# Designing a minibinder for a Crp/Fnr family regulator

The target is a Crp/Fnr family transcriptional regulator from Dyadobacter.

Target sequence: MNKSRLITYLSHLHPIRPEFEELLSKKLQQHIFKKGRALREPLRSSSVWFVAHGILKASYYDQVGNEHVTRFWHEDEILLLEVNAYKSIPSADYLIMLEDTVLLSLPDHVIGYCLKNFREAHTLRAMLFHKDRDRAEVLGHLLKLPLADGYGKFREIYPVHRIPVKDVASYLGVHPKRISELRSKR

Starting binder: MKLTKEQILEIVKEALKDFEKEFGVKYDKSHAEAMADTLYKLGFDKFNSEQVEEEFSEMFTKSIGPSYKSYLKFKEQYGLDDSFTFEDYLNL

A model of the two together, with the target as the first chain:
């Protein structure tokens, strides 16, 4: 079950009491998006989303109109949509589904209720914030490596076979041909 | 120089006073202790007091802030005044 996937994920981060677990089971909402769906001003109904199935990218477009992929998420990852650590850096304009994708959310008033009434909710939120910051910093680390090494590390983190060559190339800041060549070699 | 867990707790308690006033909610002592314990376990003792306060305030605002914005939109949508509180909204 998709909801049990999220509950299991959270329980591994920090123990959650049965009452909190029951609330999540009742209040979680499921959203299904087809491959290729692009969400502008994404997911305004909630500030927190979980990937139960699928994979998506975050993109912005520069002044010339070129797409820049800044982030990926796949199964068992959390999106924190109101988090932007660097206000002077462009945030994502779109979230784009690279596969048929299932996302789970909680309404914002339910998130607030949890934070008010369950101490473990604050602990979980702090841990999720930290994990999100760490994952957002992955790109900076990969860009400091030679491309072959950066791509190798990327494959260890992301299911590269599920991501189009053009999107990997945009993420790593290179021409798609460079990625195609790396994929064709052993 | 590392901060003690008690110093982090004091930072959290002071920041929460401002947030309780801003959002119209109250947090008991056990919440402040849980928040401070979490920050300590995440390694925040390695920062100075100002950095800890900034990070905590950012995390807290980003945690509860969207719910508060949603409450303000809900009030506007239904023509509600301030007698309908944020706490009322959270209990819907």
């Amino acid at each position: 079950m998709n909801k049990s996937r999220l509950i299991t994920y959270l329980s591994h981060l920090h123990p959650i009491r049965p009452e909190f677990e029951e609330l999540l089971s009742k209040k979680l909402q499921q959203h299904i998006f087809k491959k290729g769906r692009a969400l502008r001003e994404p997911l305004r109904s909630s500030s927190v989303w979980f990937v139960a199935h699928g994979i998506l990218k975050a993109s912005y477009y520069d002044q010339v109109g070129n797409e820049h992929v800044t982030r990926f998420w796949h199964e068992d990852e959390i999106l924190l949509l109101e988090v932007n650590a660097y206000k002077s850096i462009p945030s994502a304009d779109y979230l784009i589904m690279l596969e048929d994708t299932v996302l789970l959310s909680l309404p914002d008033h339910v998130i607030g209720y949890c934070l008010k009434n369950f101490r473990e909710a604050h602990t979980l939120r702090a841990m999720l914030f930290h994990k999100d910051r760490d994952r957002a910093e992955v790109l900076g680390h990969l860009l400091k490596l030679p491309l072959a090494d950066g791509y190798g590390k990327f494959r260890e983190i992301y299911p590269v076979h599920r991501i189009p060559v053009k999107d990997v190339a945009s993420y790593l800041g290179v021409h798609p041909k460079r990625i195609s060549e790396l994929r064709s070699k052993r | 120089m590392k901060l003690t867990k008690e110093q982090i707790l004091e930072i959290v308690k002071e920041a929460l006073k401002d947030f309780e006033k801003e959002f119209g909610v109250k947090y008991d002592k056990s919440h402040a202790e849980a928040m401070a314990d979490t920050l300590y376990k995440l390694g925040f003792d390695k920062f100075n007091s100002e950095q800890v306060e900034e990070e905590f305030s950012e995390m807290f605002t980003k945690s509860i802030g969207p719910s508060y914005k949603s409450y303000l939109k809900f009030k506007e949508q239904y023509g509600l005044d301030d007698s309908f509180t944020f706490e009322d909204y959270l209990n819907l």

All structures and binding effects here are computed estimates that have not been tested experimentally.

## The binder's helical face

Trial 1. Is predicted binding preserved, improved or reduced when the starting binder, the first baseline, receives A34K+M35L+E87Q?

Prediction: Greatly reduced. In the baseline, A34 and M35 of helix 2 rest against target R119 and H122, while E87 of helix 4 grazes target K116. The variant has no reliable binding pose. Lysine may crowd and repel the positively charged R119, but its effect cannot be separated from those of the other substitutions.

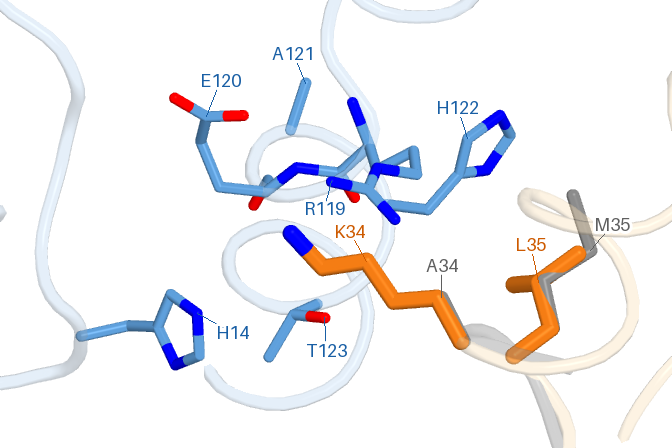
A34K and M35L laid onto the baseline pose near target R119, H122 and T123, with old side chains gray, new ones orange and target residues blue. The close-ups each come from a single predicted structure, whose polar contacts are dashed; the text goes by what most predictions agree on, which may be fewer bonds.

Trial 2. Suppose the budget covers only variants predicted to bind better. Does S30M+S63K+K69R qualify?

Prediction: It doesn't; binding drops sharply. Binder S30 and K69 only brush target R119 and E82, whereas S63 in helix 3 sits against target R125. No convincing pose remains. A long, positive lysine beside that arginine is a plausible cause, though it is not tested alone.

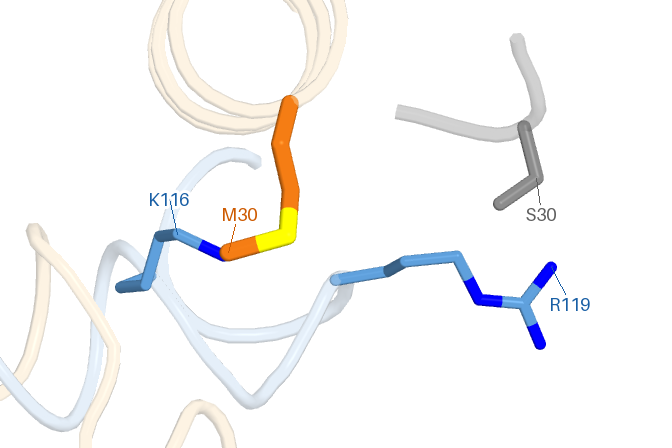
S30M overlaid on the baseline pose, with target K116 and R119.

Trial 3. Does L90N bring about stronger predicted binding than the baseline's?

Prediction: No, binding weakens greatly. L90 in binder helix 4 lies across target H109, G112 and Y113, and with asparagine the model finds no dependable pose. Glycine leaves room for a binder side chain between the two rings, a patch that probably favors a nonpolar group over an amide needing hydrogen-bond partners.

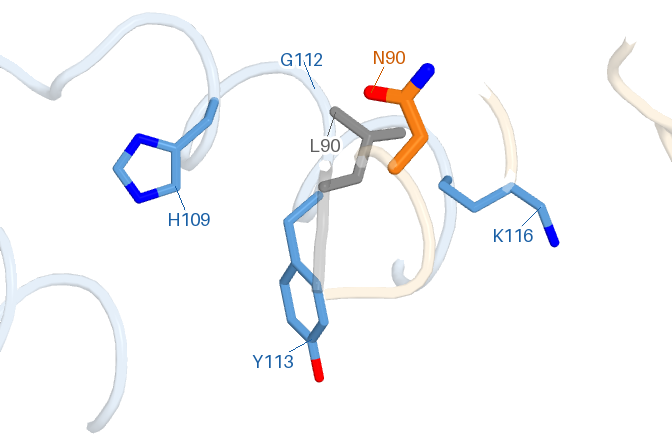
L90N placed on the baseline pose beside target H109, G112, Y113 and K116.

## Around target H122 and H109

Trial 4. Does H31N+F60M leave the binder's modeled binding better or worse than the baseline's?

Prediction: Worse. Binder H31 in helix 2 hydrogen-bonds to the backbone of target K116 and leans on R119; the shorter asparagine hardly reaches either. Binder F60 in helix 3 meets target H122, while methionine makes no lasting contact. Losing either ring could explain the decline, which comes despite new contacts from binder K62 to target E82 and F129.

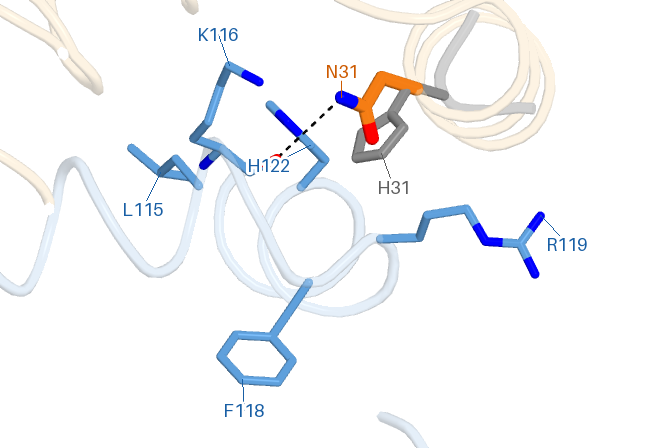
H31N with target L115, K116, F118, R119 and H122.

Trial 5. Is predicted binding preserved, improved or reduced following Y89Q+L92F?

Prediction: Reduced. Binder Y89 in helix 4 packs against target H109, which glutamine only skims. At the binder's tail, position 92 trades a faint contact with H109 for an equally faint one with target Y113. Binder L90 also loses H109, so poorer coverage of this histidine is a likely explanation.

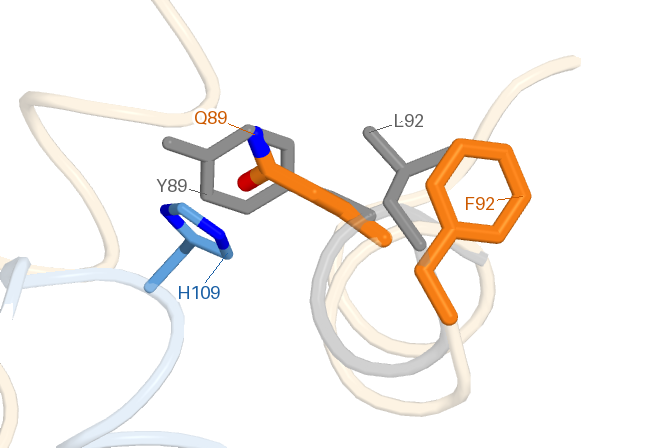
Y89Q and L92F beside target H109.

Trial 6. Does M35G qualify for a shortlist of predicted improvements?

Prediction: It doesn't; binding goes down. Glycine removes the binder side chain that reaches target H122, and it also tends to destabilize helices. New contacts elsewhere, including a hydrogen bond from binder H31 to the backbone of target L115, apparently do not compensate.

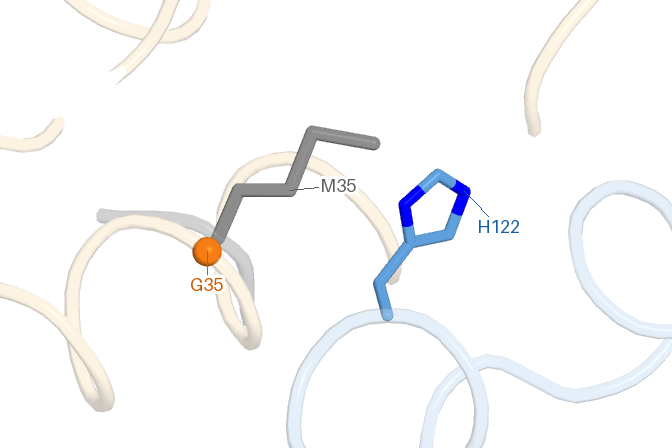
M35G next to target H122.

## Helix 3 and the target surface around R125

Trial 7. Is S63P+I64V expected to give stronger binding than the baseline?

Prediction: No, binding is much weaker. Binder S63 and I64 contact target R125 and L115, respectively, and the variant yields no trustworthy pose. Proline lacks the backbone NH used in helical hydrogen bonding and may distort helix 3, while valine shortens the reach toward L115. Either could contribute.

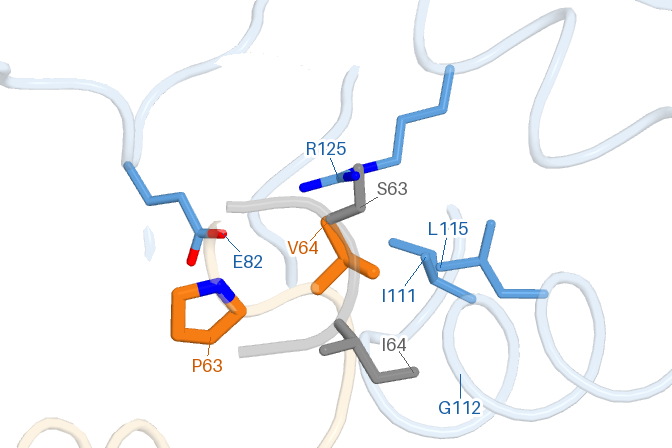
S63P and I64V among target E82, I111, G112, L115 and R125.

Trial 8. With K62N, is predicted binding better or worse than the baseline's?

Prediction: Better. Binder K62 touches target V83 and makes a backbone hydrogen bond with target R125. Asparagine gives up V83 but keeps that bond, adds another to R125 and settles against target F129. A compact, neutral amide probably suits the arginine's surroundings better than a second positive charge does. K62N is carried forward into the baseline.

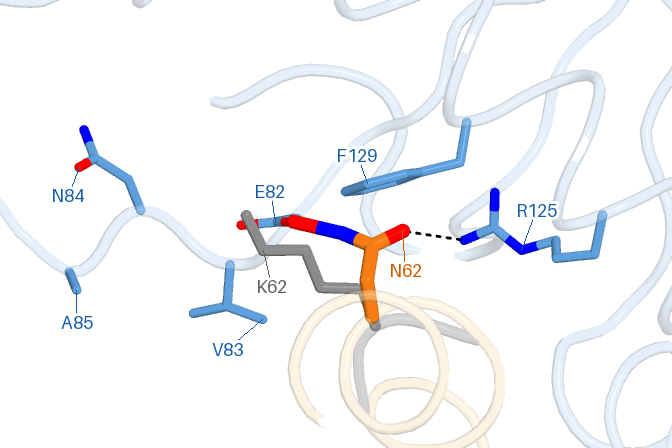
K62N with target E82, V83, N84, A85, R125 and F129.

Trial 9. Does E55V+M59I+L90F preserve, improve or reduce predicted binding?

Prediction: It reduces it. Valine cannot make the salt bridge that binder E55 forms with target R133. Isoleucine at binder position 59 retains target A126 and F129, while phenylalanine at 90 keeps target G112 and Y113 but exchanges H109 for K116. The missing charge pair and the shift away from H109 are both reasonable suspects.

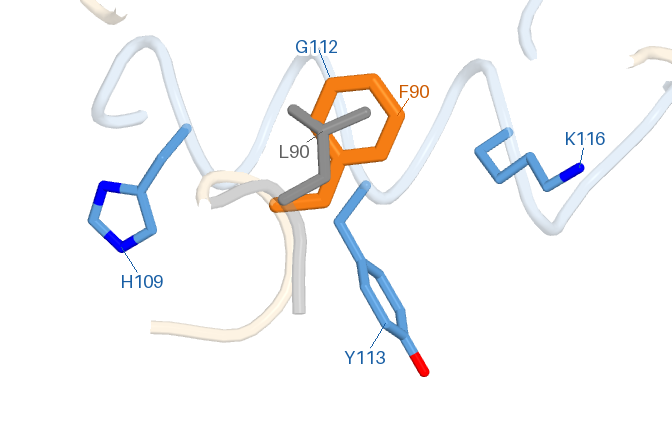
L90F with target H109, G112, Y113 and K116.

## Helix 2 and neighboring contacts

Trial 10. If only predicted gains earn a place in the budget, does M35L qualify?

Prediction: It doesn't; binding falls. Leucine still meets target H122, but binder Y27, which touches that histidine in the current baseline, no longer does. Since glycine also does worse here, methionine's long, unbranched shape may matter as well as its nonpolar character. M35L alone does less harm than the combination in trial 1, though the baselines differ.

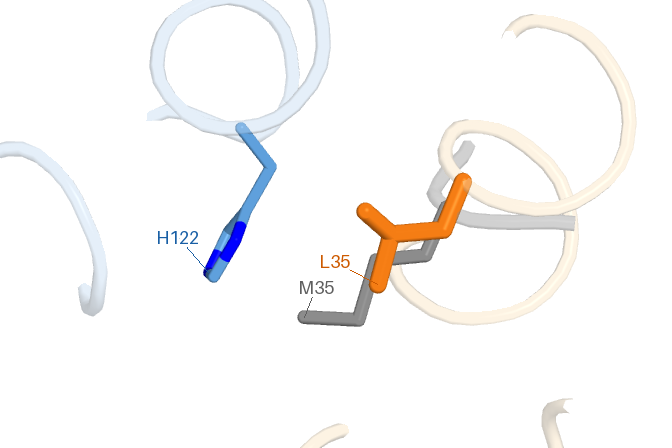
M35L beside target H122.

Trial 11. Does Y27V+K69Q+L92I strengthen modeled binding relative to the baseline?

Prediction: No, binding weakens. Binder Y27, in the loop before helix 2, contacts target H122, whereas valine has no steady target partner. The gains are modest: binder Q69 grazes target Y86, I92 sits more firmly on target H109, and H31 picks up H122. Valine may be too short for this loop position, but the trial does not isolate it.

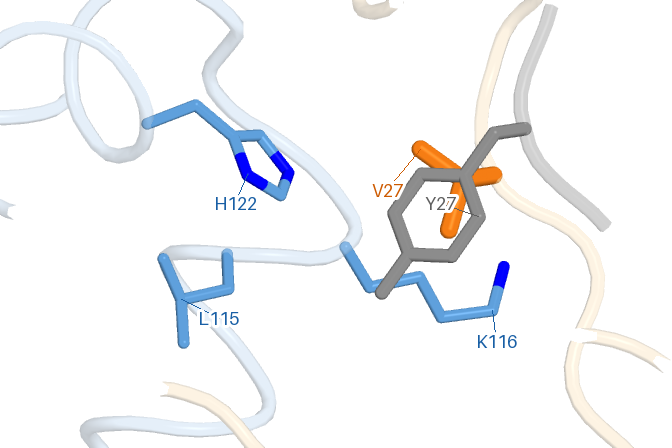
Y27V near target L115, K116 and H122.

Trial 12. Is the binder expected to hold the target better or worse after A34D+N62D?

Prediction: Worse. Binder D34 keeps alanine's contact with target R119 and adds a salt bridge. Binder D62 turns a hydrogen bond to target R125 into another salt bridge, keeping its backbone bond and its contact with target F129. These contacts do not explain the decline. One possibility is that stripping water from the new charges costs more than pairing them returns.

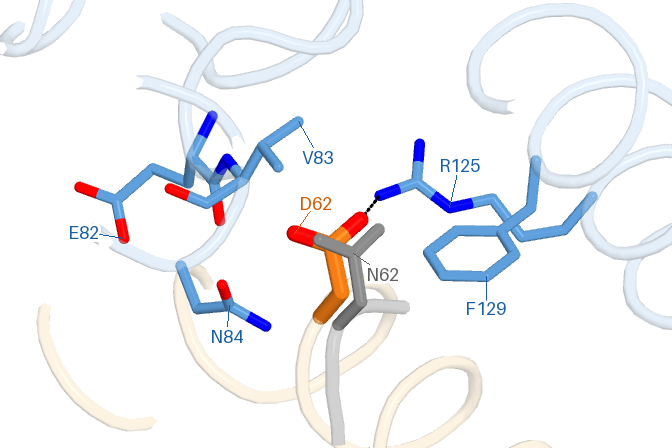
N62D with target E82, V83, N84, R125 and F129.

Trial 13. Following M35F+L92V, is predicted binding preserved, improved or reduced?

Prediction: Reduced. Binder F35 contacts target H122 as methionine does, and V92, like leucine, scarcely reaches target H109. Binder K69 even gains a salt bridge to target E82, so the contacts offer no clear cause. A rigid ring may fit less well than flexible methionine, consistent with the other results at 35, although L92V could contribute.

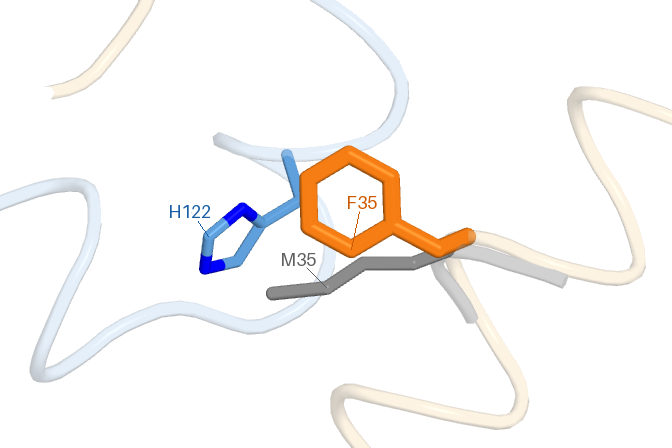
M35F against target H122.

## The loops flanking helix 2

Trial 14. Does F44Y+I64M qualify for a budget reserved for predicted improvements?

Prediction: It qualifies; binding goes up. Binder F44, in the loop after helix 2, has no persistent target contact. Tyrosine packs against target H130 and hydrogen-bonds to it, presumably through its added hydroxyl. Methionine at binder position 64 keeps isoleucine's contact with target L115. The new bond is the most visible explanation, but a better fit at 64 may also help. Both substitutions join the baseline.

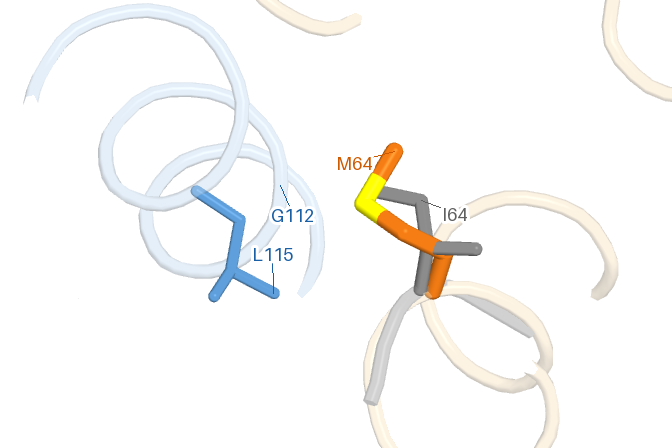
I64M with target G112 and L115.

Trial 15. Does V25L+Y27L+S57T bring about stronger predicted binding than the baseline's?

Prediction: Yes, stronger binding results. Binder positions 25 and 27 both stay against target K116, whose long hydrocarbon stem suits leucine, although 27 lets go of target H122. Neither serine nor threonine at binder position 57 has a steady target contact. Binder H31 moves its backbone partner from target K116 to L115 and gains packing with K116 and N117.

The loop may simply seat better, though no one substitution can take the credit. The result also suggests that valine's problem in trial 11, if any, goes beyond losing H122. All three substitutions are kept.

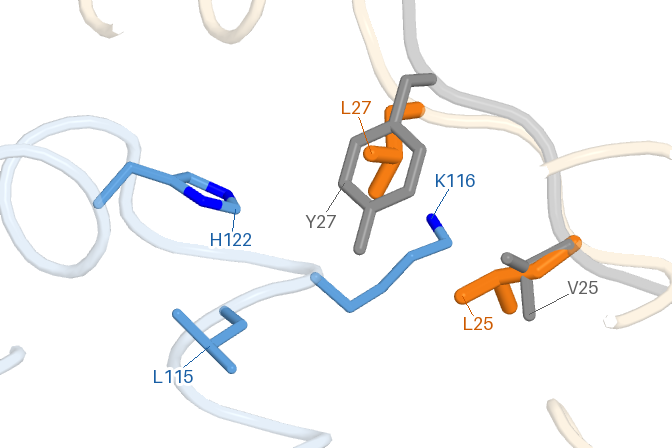
V25L and Y27L near target L115, K116 and H122.

## What the target asks of a binder

The best design combines V25L+Y27L+F44Y+S57T+K62N+I64M. It has a confidently modeled interface and is predicted to bind far better than the starting binder.

Final binder: MKLTKEQILEIVKEALKDFEKEFGLKLDKSHAEAMADTLYKLGYDKFNSEQVEEEFTEMFTNSMGPSYKSYLKFKEQYGLDDSFTFEDYLNL

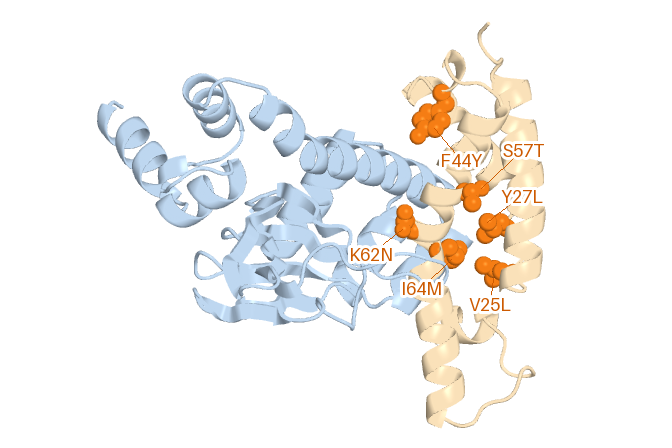
The final complex, with the target pale blue, the binder pale orange and side chains that differ from the start shown as orange spheres.

Single substitutions give the clearest lessons. The predictions favor a nonpolar leucine at binder position 90 over target H109, G112 and Y113, a flexible methionine at 35 against target H122, and a neutral asparagine at 62 beside target R125 and F129.

Evidence from combinations is less direct. It supports rings at binder positions 31 and 89, facing the target's L115–H122 stretch and H109, respectively. It also favors leucines at 25 and 27 against target K116, tyrosine at 44 for target H130, methionine at 64 on target L115, and glutamate at 55 opposite target R133. The small A34 and S63, next to target R119 and R125, are retained throughout.

The predictions argue against asparagine at binder position 90, against glycine or leucine at 35 and, more tentatively, against lysine at 34 or 63 and proline at 63. Although the target presents several arginines, adding aspartates at 34 and 62 together also lowers predicted binding. Overall, the models favor well-fitted side chains and neutral hydrogen-bond partners over simply adding charge pairs.